Biochemist: The target is a rubrerythrin diiron-binding domain-containing protein from Pseudomonadota: MSNHRLQALKKALQLEHDGMAFYAASMNKSTSEIGRRMFDYLKKSEKGHIKRISEIYHSLEQSNDWPAPPAITEDMETERKSIFTDALNQITRQQKLDTDDLSALKQAAEFERKGEHFYSEQATSAQDPFEKAFYQQLALEEELHLRAIEDSILMLEDPQGFFAQYEKGTLAG

The starting minibinder has 75 residues: MSAREEFEARVEALRELMREFPDEGQIELLYDLLKEWLRDEERELFSSEEDRRFAKEELEELAREVEELIEEIRR

Here is the predicted structure of the unmutated complex.
Amino acid sequence: MSNHRLQALKKALQLEHDGMAFYAASMNKSTSEIGRRMFDYLKKSEKGHIKRISEIYHSLEQSNDWPAPPAITEDMETERKSIFTDALNQITRQQKLDTDDLSALKQAAEFERKGEHFYSEQATSAQDPFEKAFYQQLALEEELHLRAIEDSILMLEDPQGFFAQYEKGTLAG
Amino acid sequence: MSAREEFEARVEALRELMREFPDEGQIELLYDLLKEWLRDEERELFSSEEDRRFAKEELEELAREVEELIEEIRR
């Protein structure tokens, strides 16, 4: 019986579509190039998740096996690191995101936190190893986004606290 | 974002997905989820008749776009 698996995938699609819509709107409202790049990246990540989840949904409707997870693409990992590293560098040089971007980043953190939590719960309860790996991969991607967003928020709100935390060992995010 | 802005953003996100991933099953699933979202929010977010009329008109246009794309995929 895969009905509750299909219900979980529908919940995931709702979360991802909500996030994609939010990031697209945030990108269009942003007045800074680095803000637009961050939100465009987050939007593209959510689109990729929607495609992957939809493919599994249809496979399970046909009572087929859970497909093997796709390999993590090096291009998306590299793009994420570059964009958020550039954001932190620009804040450090007193080139700032606007206040609308900060508000949007706080909401982005909530979307990513909700997604990470949901996928972690699905991974924990999954018995099929491909299902578990799929949700673990999505949970990891959401966690990496969340950490990068939280670093950007901290740098914007409390740069002295950010540098004190950074100097003493561990960055959040 | 206002309720109208949230709805518009979701409609545009679905249009982007339809352009990039024209898959009949995905489009139908996401379109149905959007309708469920609007139905849940309509009672609390769209208090003005103008906003409700706007949402209805947008959904009608989106429904035509979905139907046209599905017909194209089936060819």

Where do they meet?

Structural biologist: The binder's first two helices lie against a helical surface, where the target's Leu13, Met20, Ala21, Ile50 and Tyr57 offer hydrophobic packing alongside its charged Asp18, Lys43, Lys47 and Lys51. All structures and binding outcomes here are computed, not measured.

Biochemist: If the starting design acquires Glu16Phe, which way does binding move?

Structural biologist: Sharply downward, in the prediction. Glu16, on the binder's first helix, touches target Met20 and forms salt bridges with Lys43 and Lys47. Phenylalanine cannot pair with those charges, which may be why no reliable binding mode emerges.

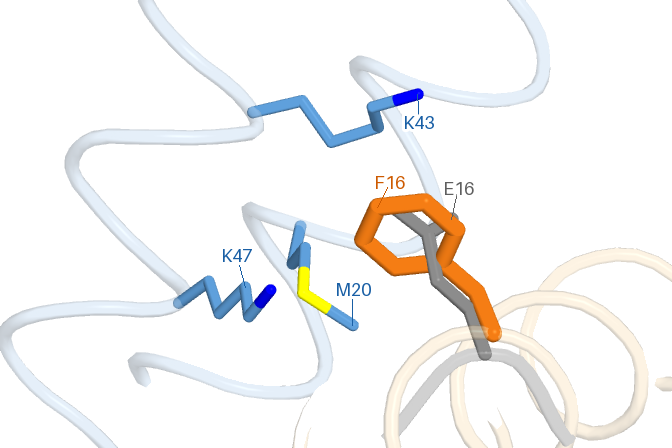
Glu16Phe, with the old side chain gray, the new one orange, and target Met20, Lys43 and Lys47 blue. In every panel, a dashed line is a polar contact in that particular model; the text goes by what most predictions agree on, which may be fewer bonds.

Biochemist: Is the binder better or worse after Glu16Arg?

Structural biologist: It is predicted to bind far worse, and its placement is again uncertain. Arginine brings a positive charge to the same two target lysines, probably turning attraction into repulsion.

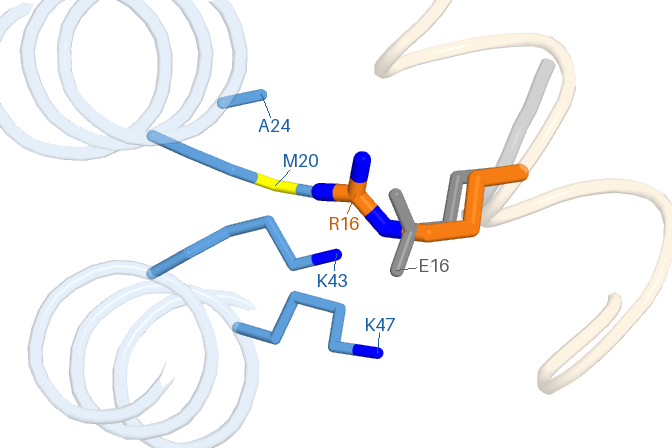
Glu16Arg laid onto the earlier design's pose, near target Met20, Lys43 and Lys47.

Biochemist: What is the expected outcome of Arg10Lys?

Structural biologist: Improved predicted binding, so this becomes the running best. The first-helix lysine keeps the backbone hydrogen bond to target His17, the salt bridge with Asp18 and the contact with Ala21. It also packs against His17, suggesting that the slimmer side chain fits better.

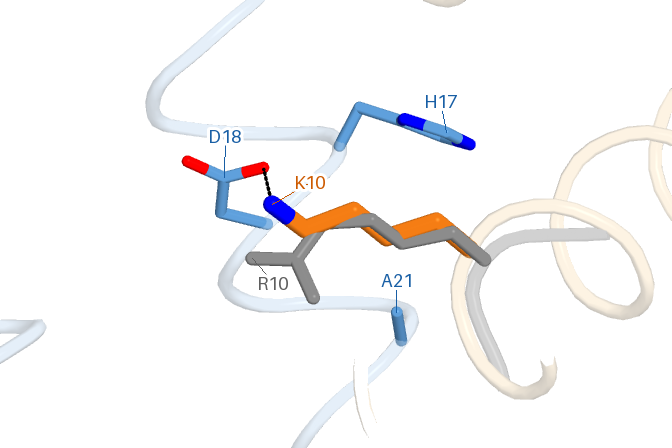
Arg10Lys beside target His17, Asp18 and Ala21.

Biochemist: How does Ala9Glu with Leu29Tyr rank against the running best?

Structural biologist: The running best is predicted to bind far more strongly. On the first helix, Glu9 keeps target Ala21 and reaches Ala25. On the second, Tyr29 keeps target Leu13 and hydrogen-bonds to the target's Lys10 backbone, but leaves Tyr57. Binder Glu36 also loses a salt bridge. The new polar contacts may not repay these losses, though neither mutation can be blamed alone.

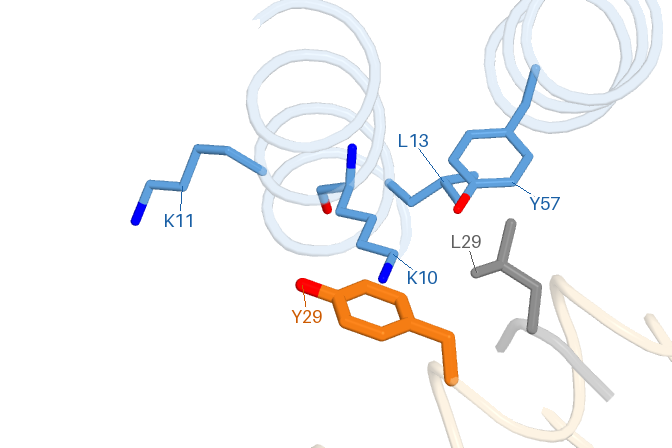
Leu29Tyr with target Lys10, Leu13 and Tyr57.

Biochemist: Where would Ala9Gly and Glu20Pro take binding?

Structural biologist: Far downward, by prediction, with no dependable pose. Binder Ala9 normally rests against target Ala21, and binder Glu20 pairs with target Lys47. Both side chains are gone, and glycine and proline may also destabilize the first helix.

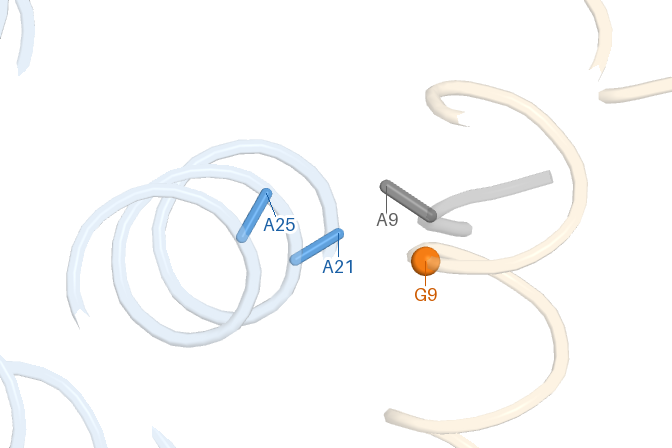
Ala9Gly opposite target Ala21 and Ala25.

Biochemist: Is a design with Ala13His, Phe21Trp and Leu29Val better or worse?

Structural biologist: Far worse in predicted binding, and the complex is uncertain. Binder Ala13 nestles against target Met20 and Ala21, loop residue Phe21 against target Lys51, and Leu29 against target Leu13 and Tyr57. Histidine and tryptophan may crowd their sites, while valine may fall short.

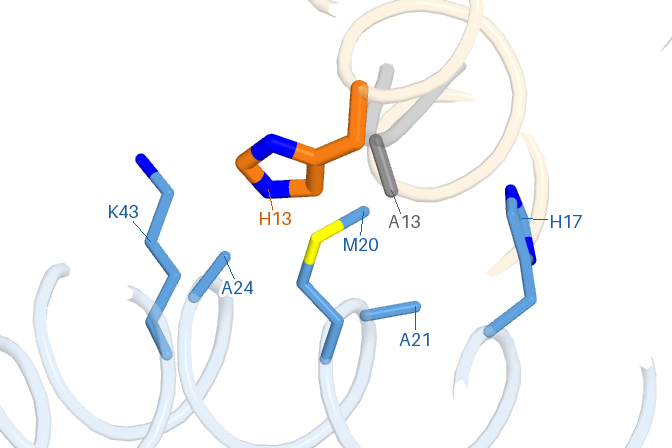
Ala13His among target His17, Met20 and Ala21.

Biochemist: What should we expect from Ala13Glu with Leu29Ile?

Structural biologist: Greatly diminished predicted binding, without a trustworthy pose. Glutamate brings bulk and charge to alanine's hydrophobic site, and isoleucine changes the shape facing target Leu13 and Tyr57. Position 13 may need to stay small, although neither replacement comes alone.

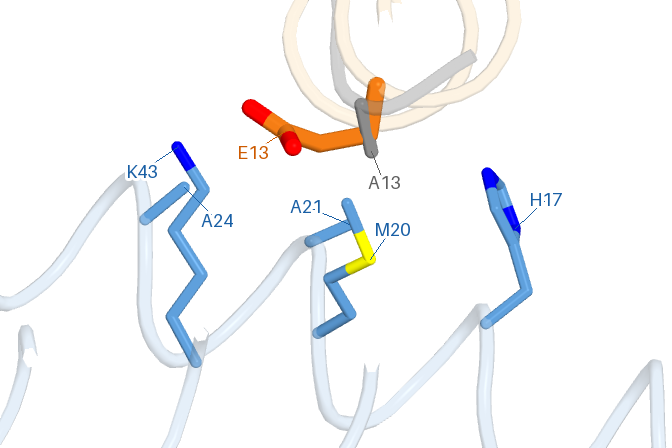
Ala13Glu among target His17, Met20 and Ala21.

Biochemist: Which ranks higher, the running best or a design adding Gln26Glu, Leu29Phe and Trp37Gln?

Structural biologist: The variant is predicted to bind more strongly, and all three second-helix mutations carry forward. Where Trp37 only grazes target Gln14, Gln37 hydrogen-bonds to that residue's backbone and to target His17 and Asp18. Phe29 keeps target Leu13 and Tyr57, while Glu26 gives up target Ser54. Binder Glu5 also gains a salt bridge to target Lys29. Glutamine plausibly suits its polar surroundings, but the credit belongs to the set.

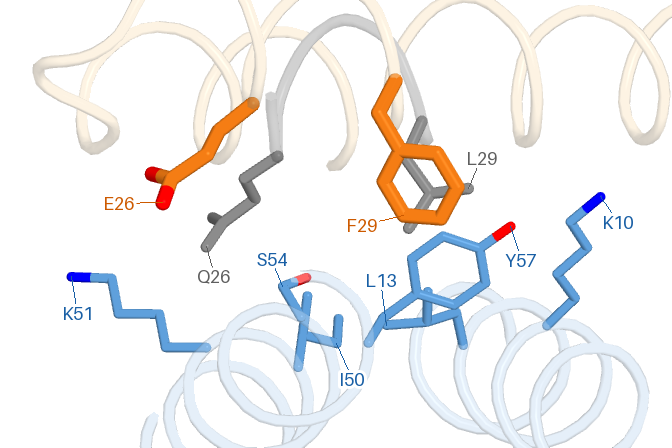
Leu29Phe and Gln26Glu with target Leu13, Ser54 and Tyr57.

Biochemist: Suppose the running best acquires Met1Trp, Leu17Met and Glu20Ile. Which way does binding go?

Structural biologist: Steeply downward is the prediction, with no clear placement. The binder's terminal Met1 touches target Phe22 and Ala25, and its Leu17 sits among target Met20, Lys47 and Ile50. Both contacts might be disturbed, and isoleucine cannot replace Glu20's salt bridges to target Lys47 and Lys51.

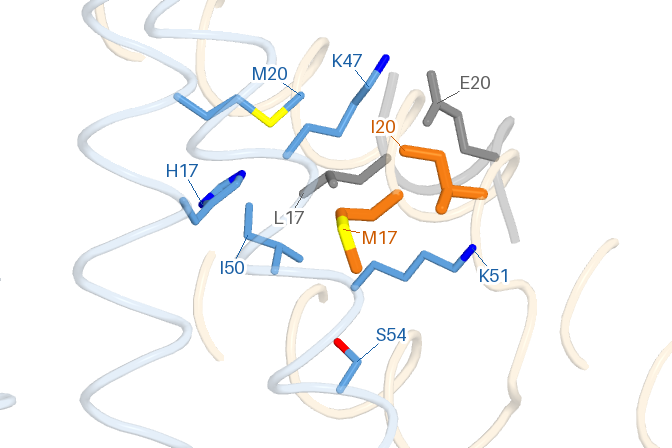
Leu17Met and Glu20Ile near target Met20, Lys47, Ile50 and Lys51.

Biochemist: Does the binder fare better or worse with Leu17Phe, Glu20Leu and Glu41Leu?

Structural biologist: Predicted binding is far worse, and the pose is unreliable. Replacing second-helix Glu41 removes a like charge near target Asp18, which could help. However, Glu20's salt bridges are again impossible, and phenylalanine may be too bulky for Leu17's niche.

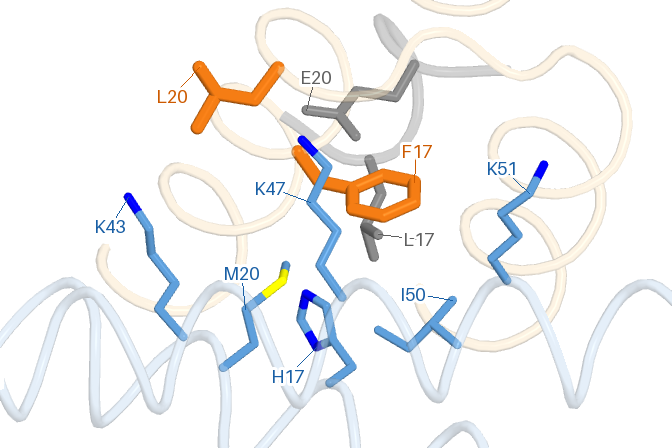
Leu17Phe and Glu20Leu near target Met20, Lys47, Ile50 and Lys51.

Biochemist: What outcome is expected for Glu16Trp?

Structural biologist: Much weaker predicted binding. Tryptophan lies against target Met20, Lys43 and Lys47, but the salt bridges to those lysines vanish, and binder Glu20 loses target Lys51. Taken with phenylalanine and arginine, this suggests that position 16 needs its negative charge.

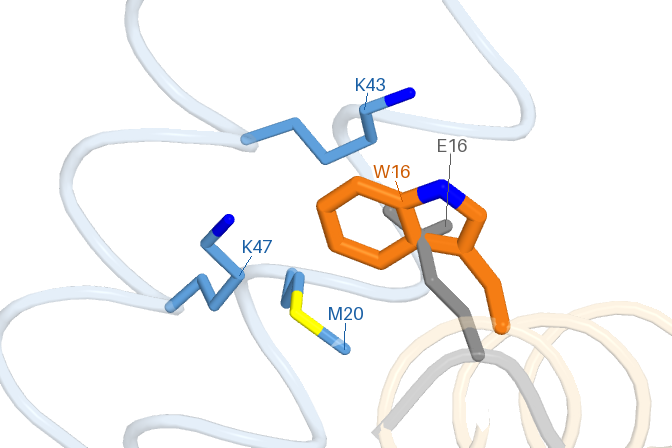
Glu16Trp against target Met20, Lys43 and Lys47.

Biochemist: Rank Lys10Met, Phe29Tyr and Leu38Val together against the running best.

Structural biologist: The running best has the stronger computed binding. Met10 retains target His17 and Ala21 but has no charge for Asp18. Tyr29 abandons target Leu13 and Tyr57 for the target's Lys10. Either loss could matter, while second-helix position 38 makes no lasting contact before or after.

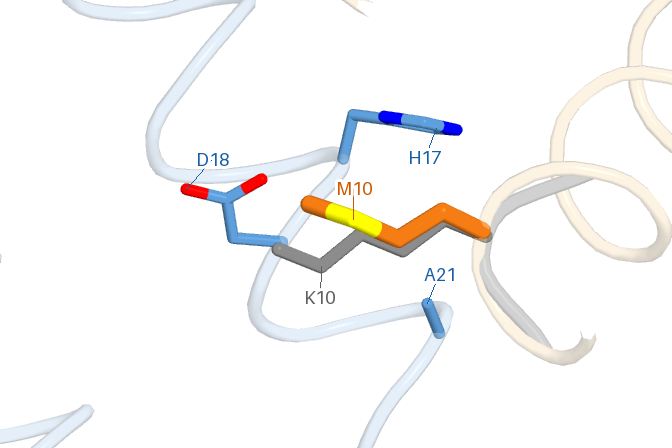
Lys10Met beside target His17, Asp18 and Ala21.

Biochemist: In which direction would Leu17His move binding?

Structural biologist: Strongly downward, as modelled. Leucine fits among target Met20, Lys47 and Ile50, whereas histidine merely brushes Ile50. Binder Ala13 and Glu16 also lose target Met20, and Glu16 its salt bridge to Lys47. A polar ring seems to unsettle this hydrophobic center and its neighbors.

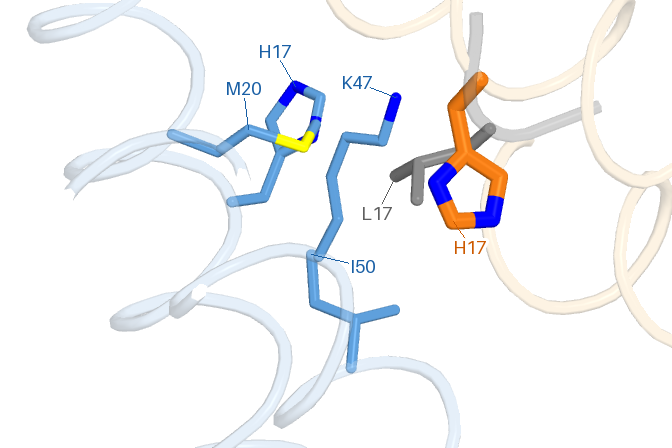
Leu17His with target Met20, Lys47 and Ile50.

Biochemist: Is the binder better or worse after Glu12Asp and Val66Leu?

Structural biologist: It is predicted to bind better and becomes the running best. Neither position, on the first and third helices respectively, steadily touches the target before or after. Binder Phe29 gains target Lys10, and binder Leu33 gains target Gln14. A shift in helix packing is possible, but the contacts leave the cause open.

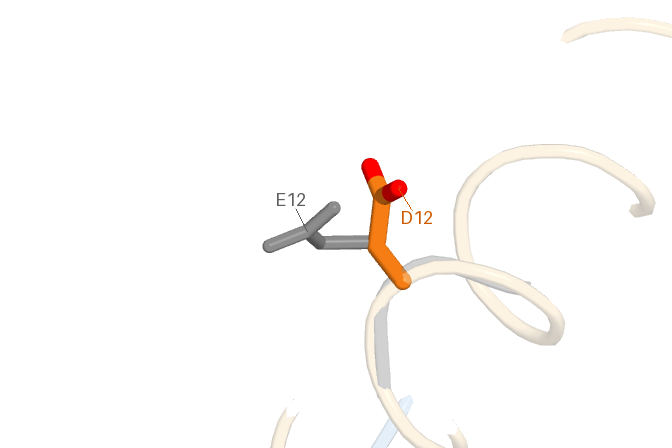
Glu12Asp, with no target residue close enough to draw.

Biochemist: What is Glu58Leu expected to do?

Structural biologist: Predicted binding is about unchanged, so the running best stays. Neither side chain engages the target from this third-helix position, which probably explains the tolerance.

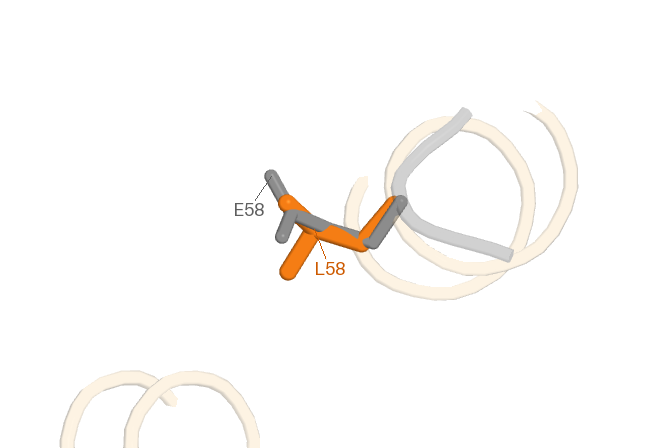
Glu58Leu, with no target residue within drawing range.

Biochemist: How does a design with Gly25Tyr, Asp40Arg and Glu61Arg rank?

Structural biologist: The running best is expected to bind more strongly. None of the original residues, two on the second helix and one on the third, holds the target, and among the replacements only Arg40 skims target Gln14. Binder Phe21, Phe29 and Leu33 each lose a contact, so the harm may be indirect.

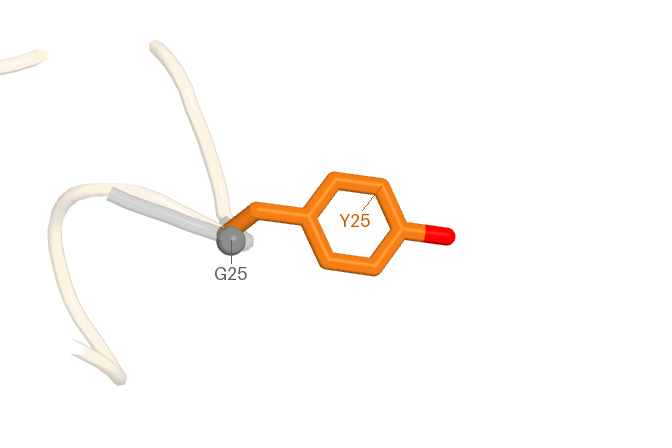
Gly25Tyr, with no target residue near enough to show.

Biochemist: With just Gly25Tyr and Asp40Arg, which way does binding move?

Structural biologist: Downward, in the prediction, so the decline does not require Glu61Arg. Tyr25 now meets target His58 and hydrogen-bonds to the target's own Glu61, while Arg40 still skims Gln14. But binder Glu20 loses target Lys51 and binder Phe21 loses target Ser54, apparently a poor trade.

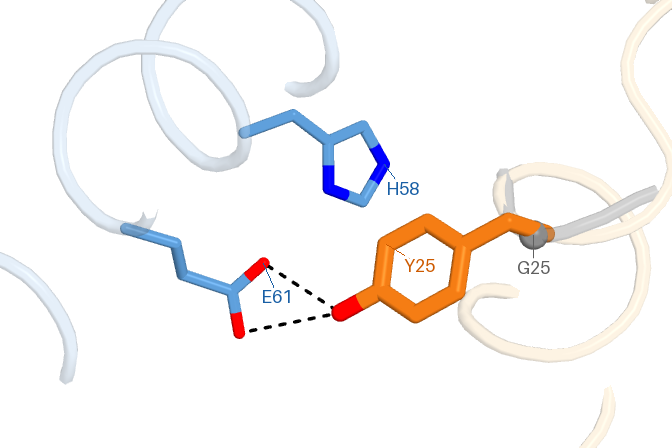
Gly25Tyr beside target His58 and Glu61.

Biochemist: Do Ala9Gly and Phe54Leu leave the binder better or worse?

Structural biologist: Predicted binding is far worse. Without alanine's methyl group, position 9 hardly reaches target Ala21, and binder Glu20 and Phe21 again lose contacts. Third-helix position 54 stays off the interface, though leucine might alter the binder's own packing. The two effects cannot be separated.

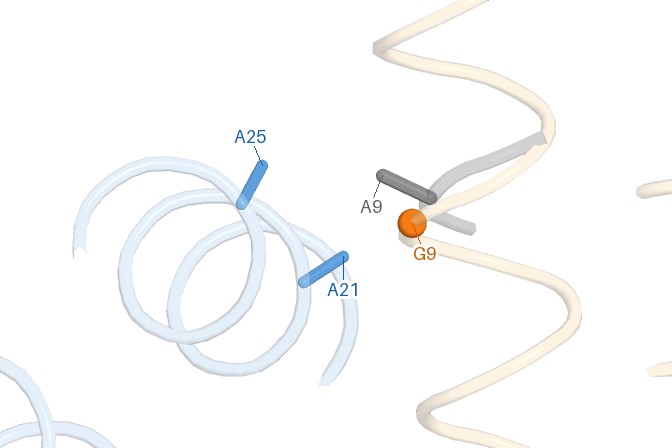
Ala9Gly facing target Ala21 and Ala25.

Biochemist: Which design is best overall?

Structural biologist: The one carrying Arg10Lys, Glu12Asp, Gln26Glu, Leu29Phe, Trp37Gln and Val66Leu: MSAREEFEAKVDALRELMREFPDEGEIEFLYDLLKEQLRDEERELFSSEEDRRFAKEELEELARELEELIEEIRR

It is predicted to bind far better than the start, with a confidently modelled interface.

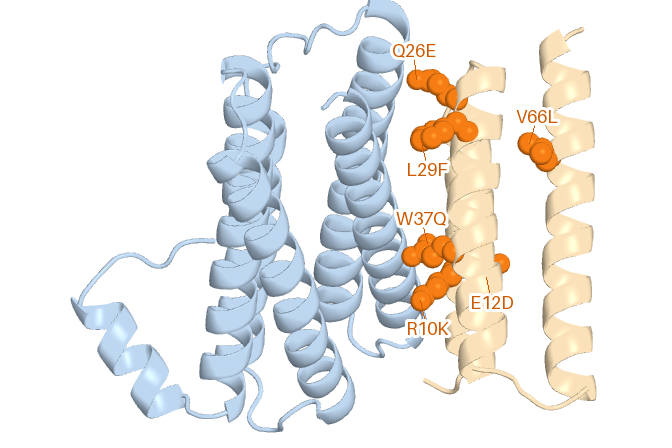
The final complex, with the target pale blue, the binder pale orange and the mutated side chains as orange spheres.

Biochemist: What does this target want from a binder?

Structural biologist: The predictions favor a close-fitting hydrophobic center bordered by complementary charges. On the binder's first helix, that means small alanines at 9 and 13 against target Ala21, and leucine at 17 against target Met20 and Ile50. Lysine at 10 pairs with target Asp18, while glutamates at 16 and 20 meet target Lys43, Lys47 and Lys51.

On the second helix, they favor Phe29 across target Leu13 and Tyr57, supported by leucines at 30, 33 and 34, with Gln37 hydrogen-bonding to target Gln14, His17 and Asp18.

They argue most directly against aromatic or positive residues at 16 and histidine at 17. Less certainly, because those mutations come in combinations, they discourage glycine at 9, larger residues at 13, tyrosine at 25 or 29, arginine at 40, and removing the charge at 10 or 20.